The target was a DUF960 domain-containing protein from Oscillospiraceae.

Target sequence: MAYTFSGSKYITSGVAENFPIELQVALFSAVEQMREKVSGQLDYLQVFEIVTRVKGQKKFLHIYHMQECPEAKLEYFIPTDVEVNDKAYMIDDVDHITLLLAEEY

Starting nanobody, numbered sequentially along the chain: ELQLVESGGGLVQAGGSLTVSCAASGSVFNIYAMGWSRQAPGKERELVAEIKSSGKIIYADTVKGRFTISRDNAKNTLYLQMNSLKPEDTAMYYCAATLGDSRHNRWHLYWGQGTQVTVSG

In silico complex, binder last:
């Protein structure tokens, strides 16, 4: 079965309150990069670990993006002053896609 | 549902000014947050600015003091006034918004197709 991640994009209250909107957009967009990497073989569960890092005087979010089956990993960087240190999931529920914090699972 | 259409992009000389707009239509009364991001060729998408319904505003450090985000609730339009433009501001500028869903205590994320801003000189 192929998970398409093509439905309406939902987020939870934790995501809405704690993730800047550009991070939310980036995470939904990241699925397309994973789709290309795994030749369309997306796992229903996409895992994101987000860490705030400083290089010189600049803050950025370092995002580790993973799926289990088939195993694949990607990384992304987002310059921002907003601090985020969290784990999130994106789940394909057929008619919609949900981005949620791991603690909301 | 919510639809977002960006406009106002174009070619501008370094040091110049430009305003980009994002017109929202559909379920506009439930908008929780709106914002601008940008992506240059070969670069990661980055925050430009965000405004929440509470009035809270966030800017990226790279644009602070030069860019101003604002929202016209009567027209349901988000603006980004860009002054003192630099070649490194060249990018596709994307509007995004979150829309509340009170039935599920969830928010829907929408974004547009972007408008190109090119700064020469």
């Amino acid at each position: 079965m192929a998970y398409t991640f093509s439905g309406s994009k939902y987020i939870t209250s934790g995501v809405a309150e704690n993730f800047p909107i550009e991070l939310q957009v980036a995470l939904f967009s990241a699925v397309e990069q994973m789709r290309e990497k795994v030749s369309g073989q997306l796992d229903y569960l996409q895992v994101f670990e987000i860490v705030t890092r400083v290089k010189g005087q600049k803050k950025f979010l370092h995002i580790y993006h993973m799926q289990e089956c088939p195993e694949a990993k990607l990384e992304y960087f987002i310059p921002t002053d907003v601090e985020v240190n969290d784990k999130a999931y994106m789940i394909d529920d057929v008619d919609h896609i949900t981005l949620l914090l791991a603690e909301e699972y | 549902e919510l639809q977002l259409v960006e406009s106002g992009g174009g070619l501008v000389q370094a040091g110049g000014s430009l305003t980009v707009s994002c017109a929202a239509s559909g379920s506009v009364f439930n908008i929780y947050a709106m914002g601008w991001s940008r992506q240059a060729p070969g670069k990661e998408r980055e925050l430009v600015a965000e405004i929440k319904s509470s009035g809270k505003i966030i800017y990226a450090d790279t644009v602070k003091g030069r860019f101003t985000i604002s929202r016209d609730n009567a027209k349901n339009t988000l603006y980004l006034q860009m002054n003192s433009l630099k070649p490194e501001d060249t990018a596709m500028y994307y509007c995004a918004a979150t829309l509340g869903d009170s039935r599920h205590n969830r928010w829907h994320l929408y974004w547009g197709q972007g408008t190109q801003v090119t700064v020469s000189g």

All structures were computed, and every statement about binding rests on a prediction rather than a measurement.

## Design 1: position 107

Mutating W to L at position 107, in the nanobody's CDR3, gave a large predicted loss. In the parent, here the starting nanobody, W107 formed a main-chain hydrogen bond with target I11 and lay against I11, T12, S13 and A16. The leucine variant could not be placed reliably, suggesting that a smaller aliphatic group was a poor substitute for the flat ring.

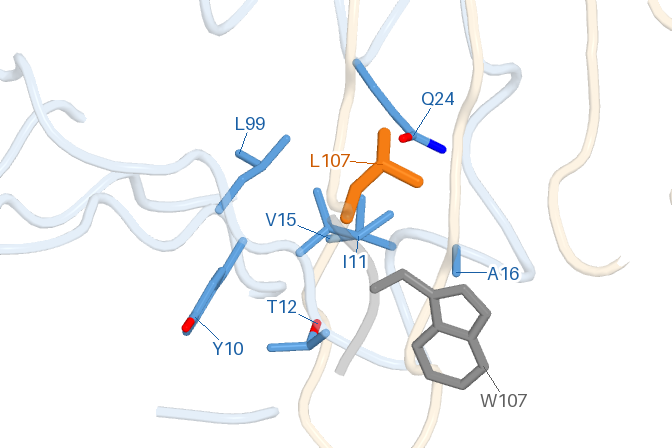
W to L at position 107, overlaid on the parent's pose, with the old side chain gray, the new one orange and target residues, including I11, T12 and A16, blue. In every panel, a dashed line is a polar contact in that particular model; the discussion ignores those that don't recur across predictions.

## Design 2: positions 32, 35 and 107

This design combined Y to W at position 32, G to A at position 35 and W to Q at position 107, and it greatly underperformed in silico. In the parent's CDR1, Y32 rested on target A16 and G35 grazed target I21. No dependable complex emerged. Losing the ring at 107 may have sufficed, but the mutations were not separated.

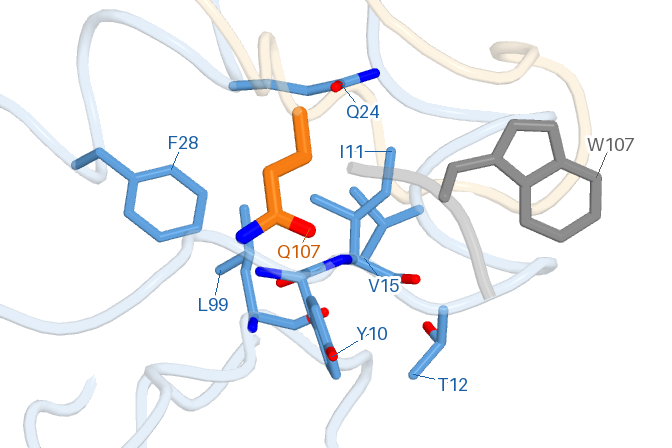
W to Q at position 107, overlaid on the parent's pose near target Y10, I11 and T12.

## Design 3: position 35

With G to N at position 35 alone, the nanobody was expected to be a much weaker binder. The glycine had made only marginal contact with target I21, yet replacing it left the binding mode uncertain. There may have been little room for a side chain, either at the interface or within the nanobody.

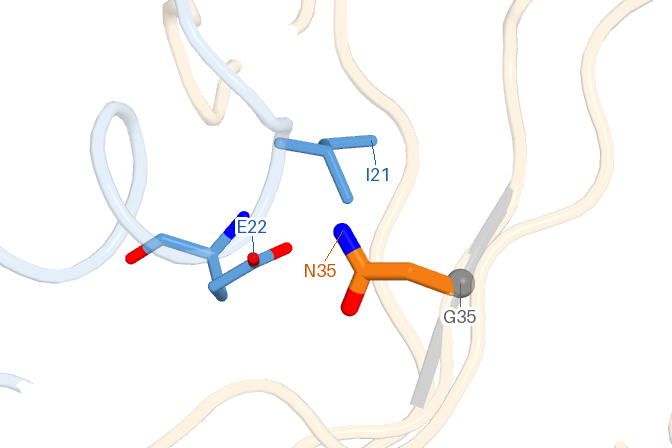
G to N at position 35, superimposed on the parent's pose beside target I21 and E22.

## Design 4: positions 32, 35 and 59

Y to W at position 32, G to S at position 35 and Y to H at position 59 together produced a predicted loss. The first two sites had faced target A16 and I21, while Y59 in CDR2 had just brushed target D81. The variant's pose was too doubtful to show which change mattered.

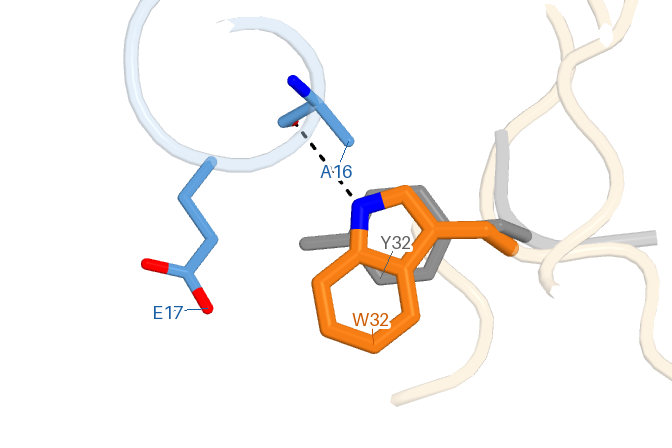
Y to W at position 32, with target A16 and E17.

## Design 5: positions 96 and 107

A design carrying A to W at position 96 and W to I at position 107 underperformed the parent in silico. The methyl group of A96, at the base of CDR3, had sat against target I21. Tryptophan may have crowded that spot while isoleucine removed the ring over target I11, although no trustworthy pose supported either inference.

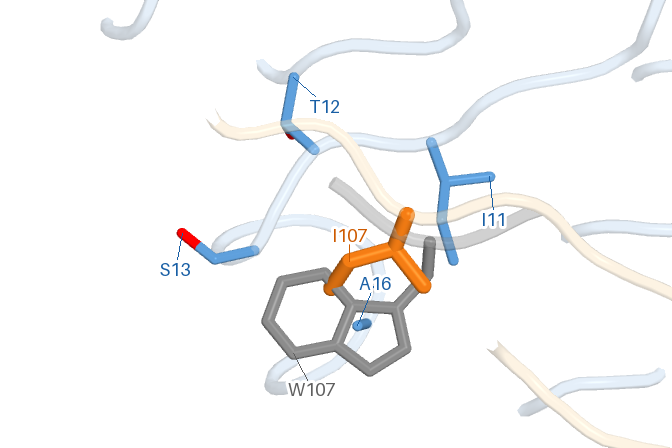
W to I at position 107, with target I11, T12, S13 and A16.

## Design 6: positions 35 and 106

Pairing G to Y at position 35 with R to G at position 106 led to a large predicted loss. In the parent, R106 of CDR3 leaned on target Y10, a side-chain contact that glycine could not supply. Tyrosine meanwhile added bulk where even asparagine had fared poorly. The new interface could not be modelled with confidence.

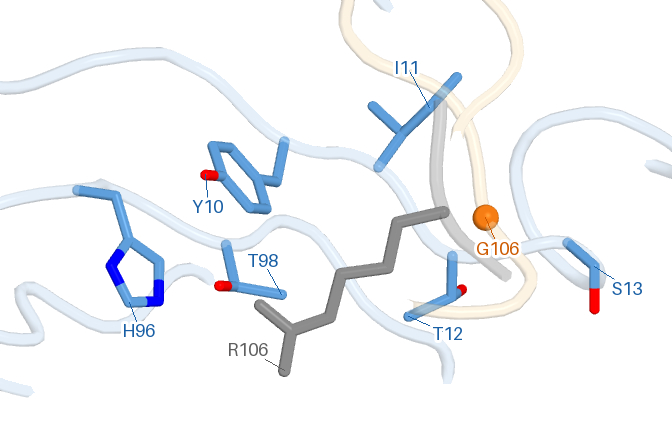
R to G at position 106, with target residues including Y10, T12 and T98.

## Design 7: position 107

The mutation W to Y at position 107 brought a predicted gain, and this design became the parent. Y107 kept the main-chain hydrogen bond to target I11 and covered the same residues as tryptophan: I11, T12, S13 and A16. Set beside the leucine result, this suggested a preference for an aromatic face. The contacts did not explain why tyrosine was the better of the two rings.

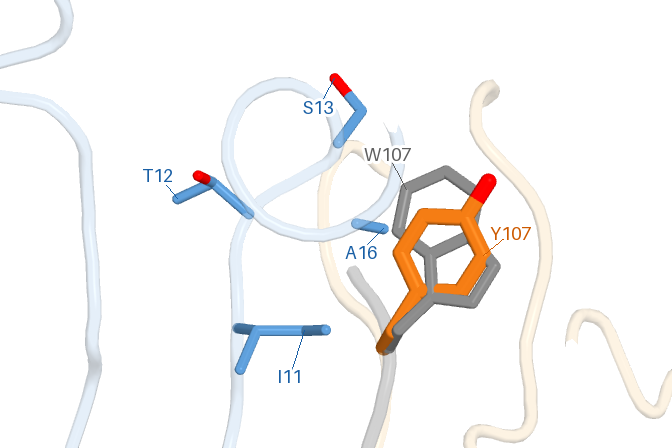
W to Y at position 107, with target I11, T12, S13 and A16.

## Design 8: position 109

Changing L to Q at position 109, late in CDR3, was expected to make a far weaker binder. L109 had nestled among target I21, Q24, V25 and F28, with its backbone hydrogen-bonded to that of target K9. The variant had no convincing pose. Glutamine is similar in size, but burying its polar amide against this largely hydrophobic helix was probably costly.

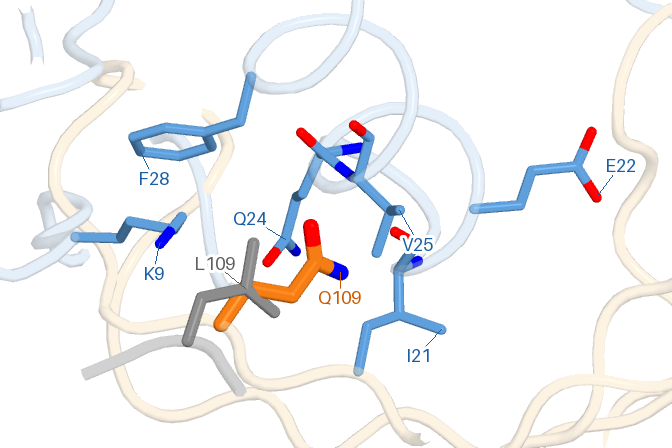
L to Q at position 109, overlaid on the parent's pose among target K9, I21, Q24, V25 and F28.

## Design 9: positions 106 and 108

With R to G at position 106 and H to F at position 108, the nanobody underperformed by a wide margin in silico. Both original side chains had touched target Y10, and the contacts of their replacements could not be established. Glycine may have loosened the loop, but it was never tried alone, so phenylalanine could also have been responsible.

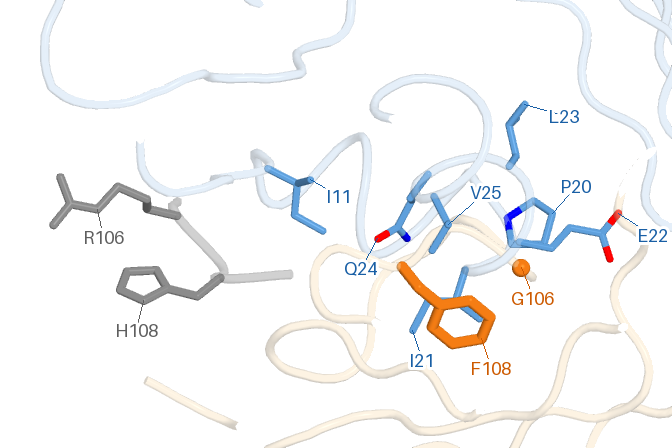
R to G at position 106 and H to F at position 108, overlaid on the parent's pose with target I11 and P20 to V25.

## Design 10: positions 33 and 97

A to V at position 33 in CDR1 and A to D at position 97 in CDR3 resulted in a large predicted loss. Each alanine had only skimmed target I21, and the variant's placement was unreliable. Extra bulk, or a carboxylate in nonpolar surroundings, might have disturbed the loops, but such slight contacts explained little.

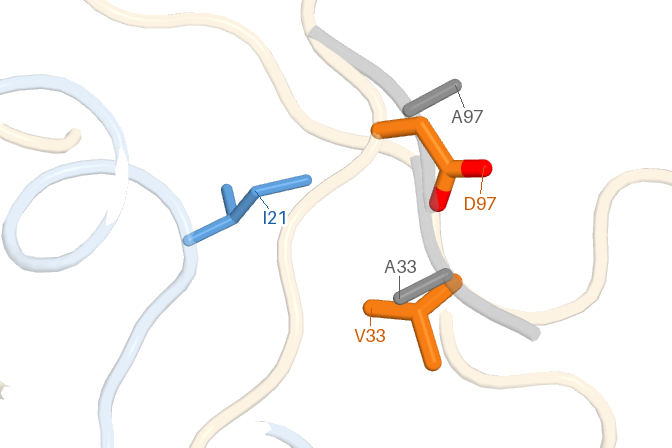
A to V at position 33 and A to D at position 97, superimposed on the parent's pose near target I21.

## Design 11: positions 105 and 108

After N to A at position 105 and H to T at position 108, the expected binding was much weaker. N105 in CDR3 had lain at the fringe of target T12 and S13, and H108 against target Y10. Loss of the histidine ring was one possible cause, though without a credible pose neither mutation could be singled out.

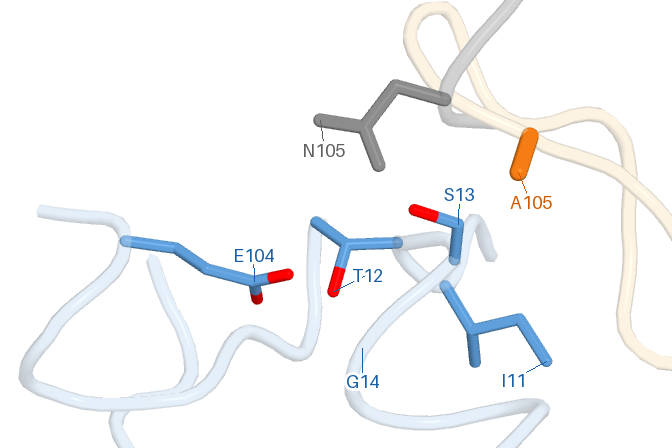
N to A at position 105, with target residues including T12, S13 and G14.

## Design 12: positions 106 and 108

The combination of R to L at position 106 and H to R at position 108 outperformed the parent in silico and replaced it. L106 met target T12, whereas arginine had met Y10. R108 preserved the contact with target Y10 and added a hydrogen bond to target S8. In CDR2, K52 also gained a hydrogen bond to the backbone of target E17. Either the new packing or the polar contacts could have contributed.

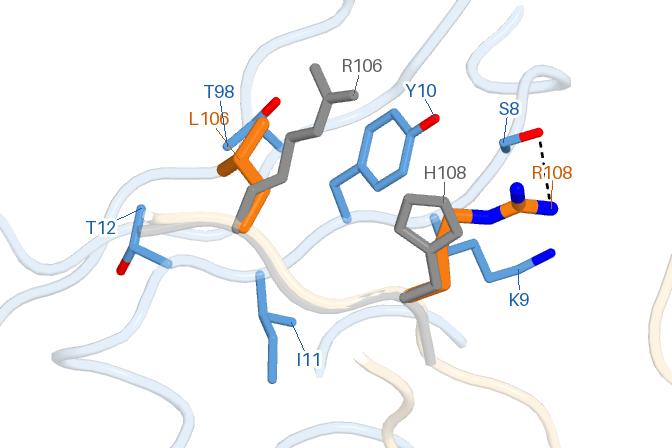
R to L at position 106 and H to R at position 108, with target residues including S8, Y10 and T12.

## Design 13: positions 101 and 103

Two CDR3 mutations, D to W at position 101 and R to Y at position 103, caused a large predicted loss. D101 had both packed against target Y10 and hydrogen-bonded to it, whereas W101 scarcely reached it. Neither residue at 103 engaged the target consistently. Binder Y107 picked up contact with target T12, but K52 lost its bond to target E17. The missing hydrogen bonds offered a plausible explanation.

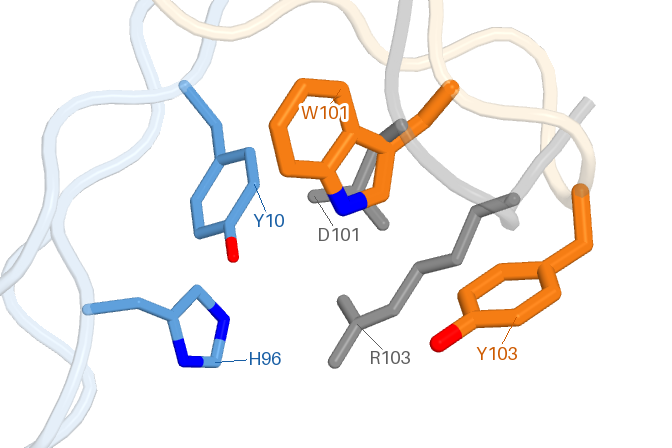
D to W at position 101 and R to Y at position 103, with target Y10 and H96.

## Design 14: position 58

Exchanging I to L at position 58, in CDR2, left predicted binding essentially unchanged. Leucine settled against target V82, which isoleucine had only grazed. Closer contact with this loop residue apparently added little, and the parent was retained.

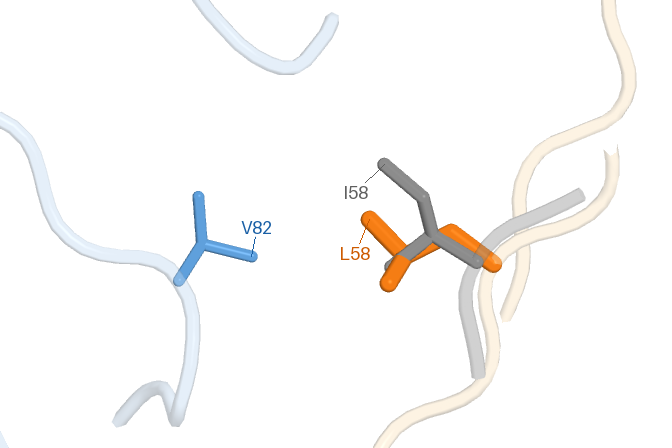
I to L at position 58, with target V82.

## Design 15: positions 52, 106 and 108

K to R at position 52, L to I at position 106 and R to T at position 108 were together expected to yield a weaker binder. R52 hydrogen-bonded to the backbone of target A16 as well as E17, and I106 lay on target Y10 instead of T12. T108 still touched Y10 but lacked the bond to target S8. An extra bonding partner at one site thus did not ensure a better interface overall.

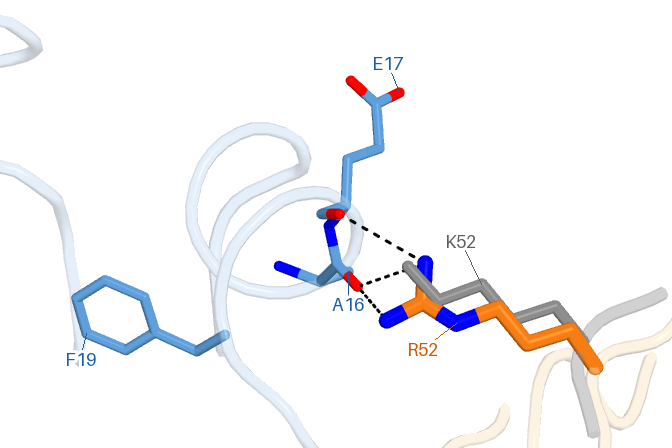
K to R at position 52, with target A16, E17 and F19.

## Design 16: positions 99, 100 and 108

This design joined L to R at position 99, G to Y at position 100 and R to H at position 108, for a predicted gain that made it the parent. The restored H108 gave up the hydrogen bond to target S8 but packed along S8, K9 and Y10. Binder H104 gained contact with target Y10, while binder T98 lost contact with target I11. Positions 99 and 100 had no persistent target contact before or after, so any contribution was probably indirect, perhaps through the shape of CDR3.

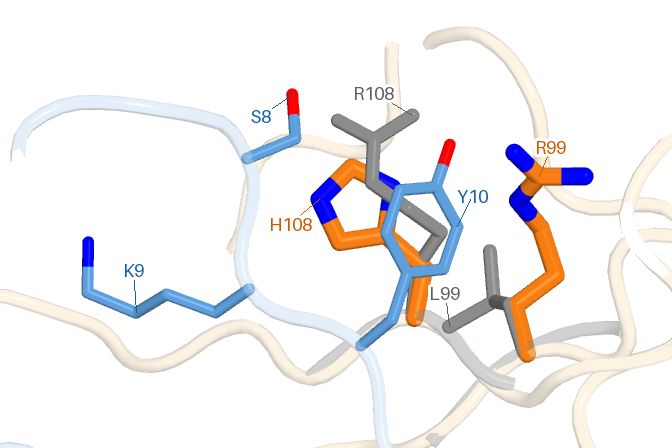
R to H at position 108 and L to R at position 99, with target S8, K9 and Y10.

## Design 17: positions 96, 106 and 107

Bearing A to W at position 96, L to A at position 106 and Y to E at position 107, the nanobody severely underperformed in silico. In this parent, A96 touched target I21, L106 reached target Y10, I11, T12 and T98, and Y107 covered target I11, S13 and A16. No reliable arrangement was found for the variant. Crowding at 96, reduced packing at 106 and a charge replacing the ring at 107 were all possible causes.

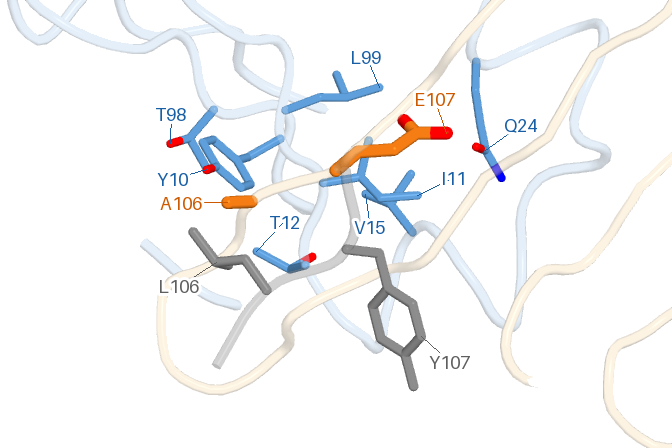
Y to E at position 107 and L to A at position 106, overlaid on the parent's pose near target Y10, I11, T12 and T98.

## Design 18: position 32

On its own, Y to L at position 32 gave a large predicted loss. The tyrosine had rested on target A16, which leucine hardly touched, and a new contact between framework R45 and target V25 did not compensate. The reach of the aromatic side chain therefore seemed to matter, modest though its contact looked.

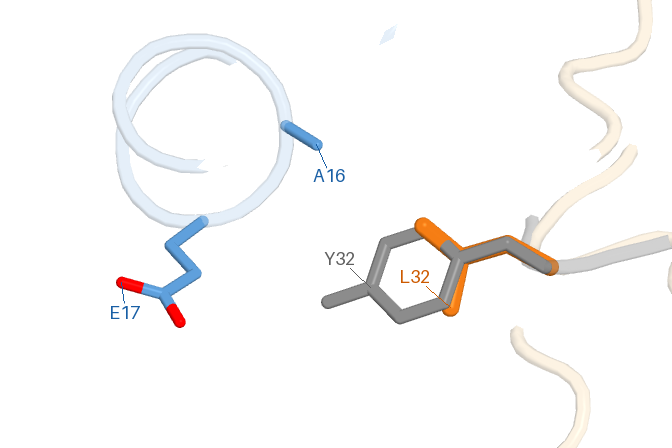
Y to L at position 32, with target A16 and E17.

## Design 19: positions 98 and 107

The design with T to K at position 98 and Y to L at position 107 was expected to be a much weaker binder. Binder T98 had packed against target I21, an unpromising neighbour for a long, charged lysine. The variant's pose was uncertain, and because leucine at 107 had already produced a large predicted loss alone, the effect of lysine remained unresolved.

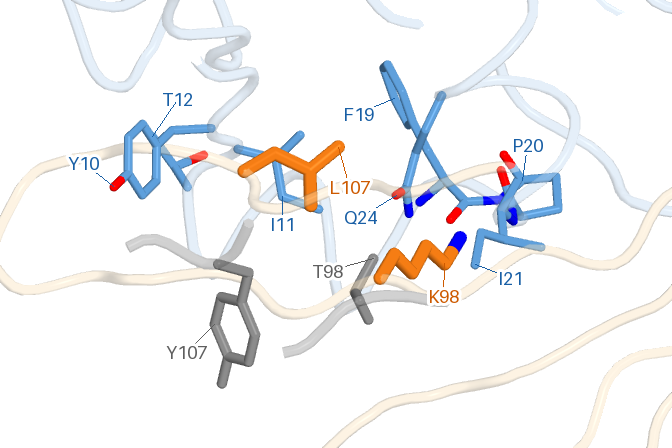
Y to L at position 107 and T to K at position 98, overlaid on the parent's pose near target I11, T12 and I21.

## The best design and the target's preferences

Design 16 ranked highest and far outperformed the starting nanobody in silico. It differed from the start by carrying R99, Y100, L106 and Y107, and its interface was predicted with confidence.

Final sequence: ELQLVESGGGLVQAGGSLTVSCAASGSVFNIYAMGWSRQAPGKERELVAEIKSSGKIIYADTVKGRFTISRDNAKNTLYLQMNSLKPEDTAMYYCAATRYDSRHNLYHLYWGQGTQVTVSG

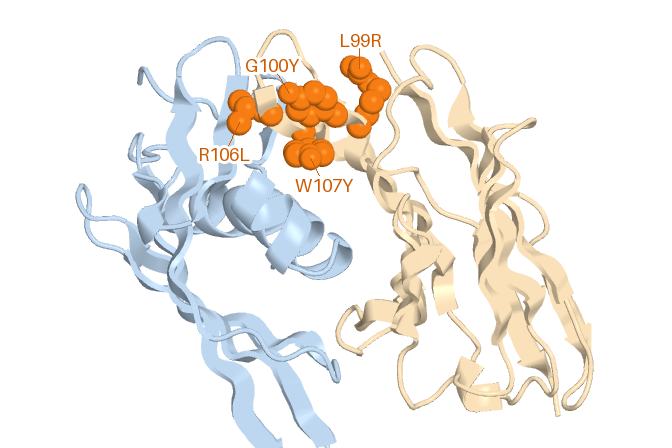
The whole final complex, with the target pale blue, the binder pale orange and the side chains that differ from the start as orange spheres.

The predictions favored a CDR3 that paired its backbone with target I11 and K9 through positions 107 and 109. They called for an aromatic ring at 107, preferably tyrosine, and a hydrophobic leucine at 109 against target I21, V25 and F28, with framework W111 alongside. Around target Y10, the best arrangement had a hydrogen-bonding aspartate at 101, leucine at 106 and histidines at 104 and 108. R99 and Y100 accompanied it, although their separate effects, like that of L106, were unknown.

Elsewhere, the favored binder kept tyrosine at 32 against target A16 and small residues at 33, 35, 96, 97 and 98 near target I21. Its E50 and K52 hydrogen-bonded to the target backbone at I21 and E17, while framework residues met target E22, F77 and P79. Single mutations argued against leucine at 32 or 107, glutamine at 109 and asparagine at 35. Less directly, the predictions for combined mutations disfavored adding bulk or charge around target I21 and stripping away the contacts with target Y10.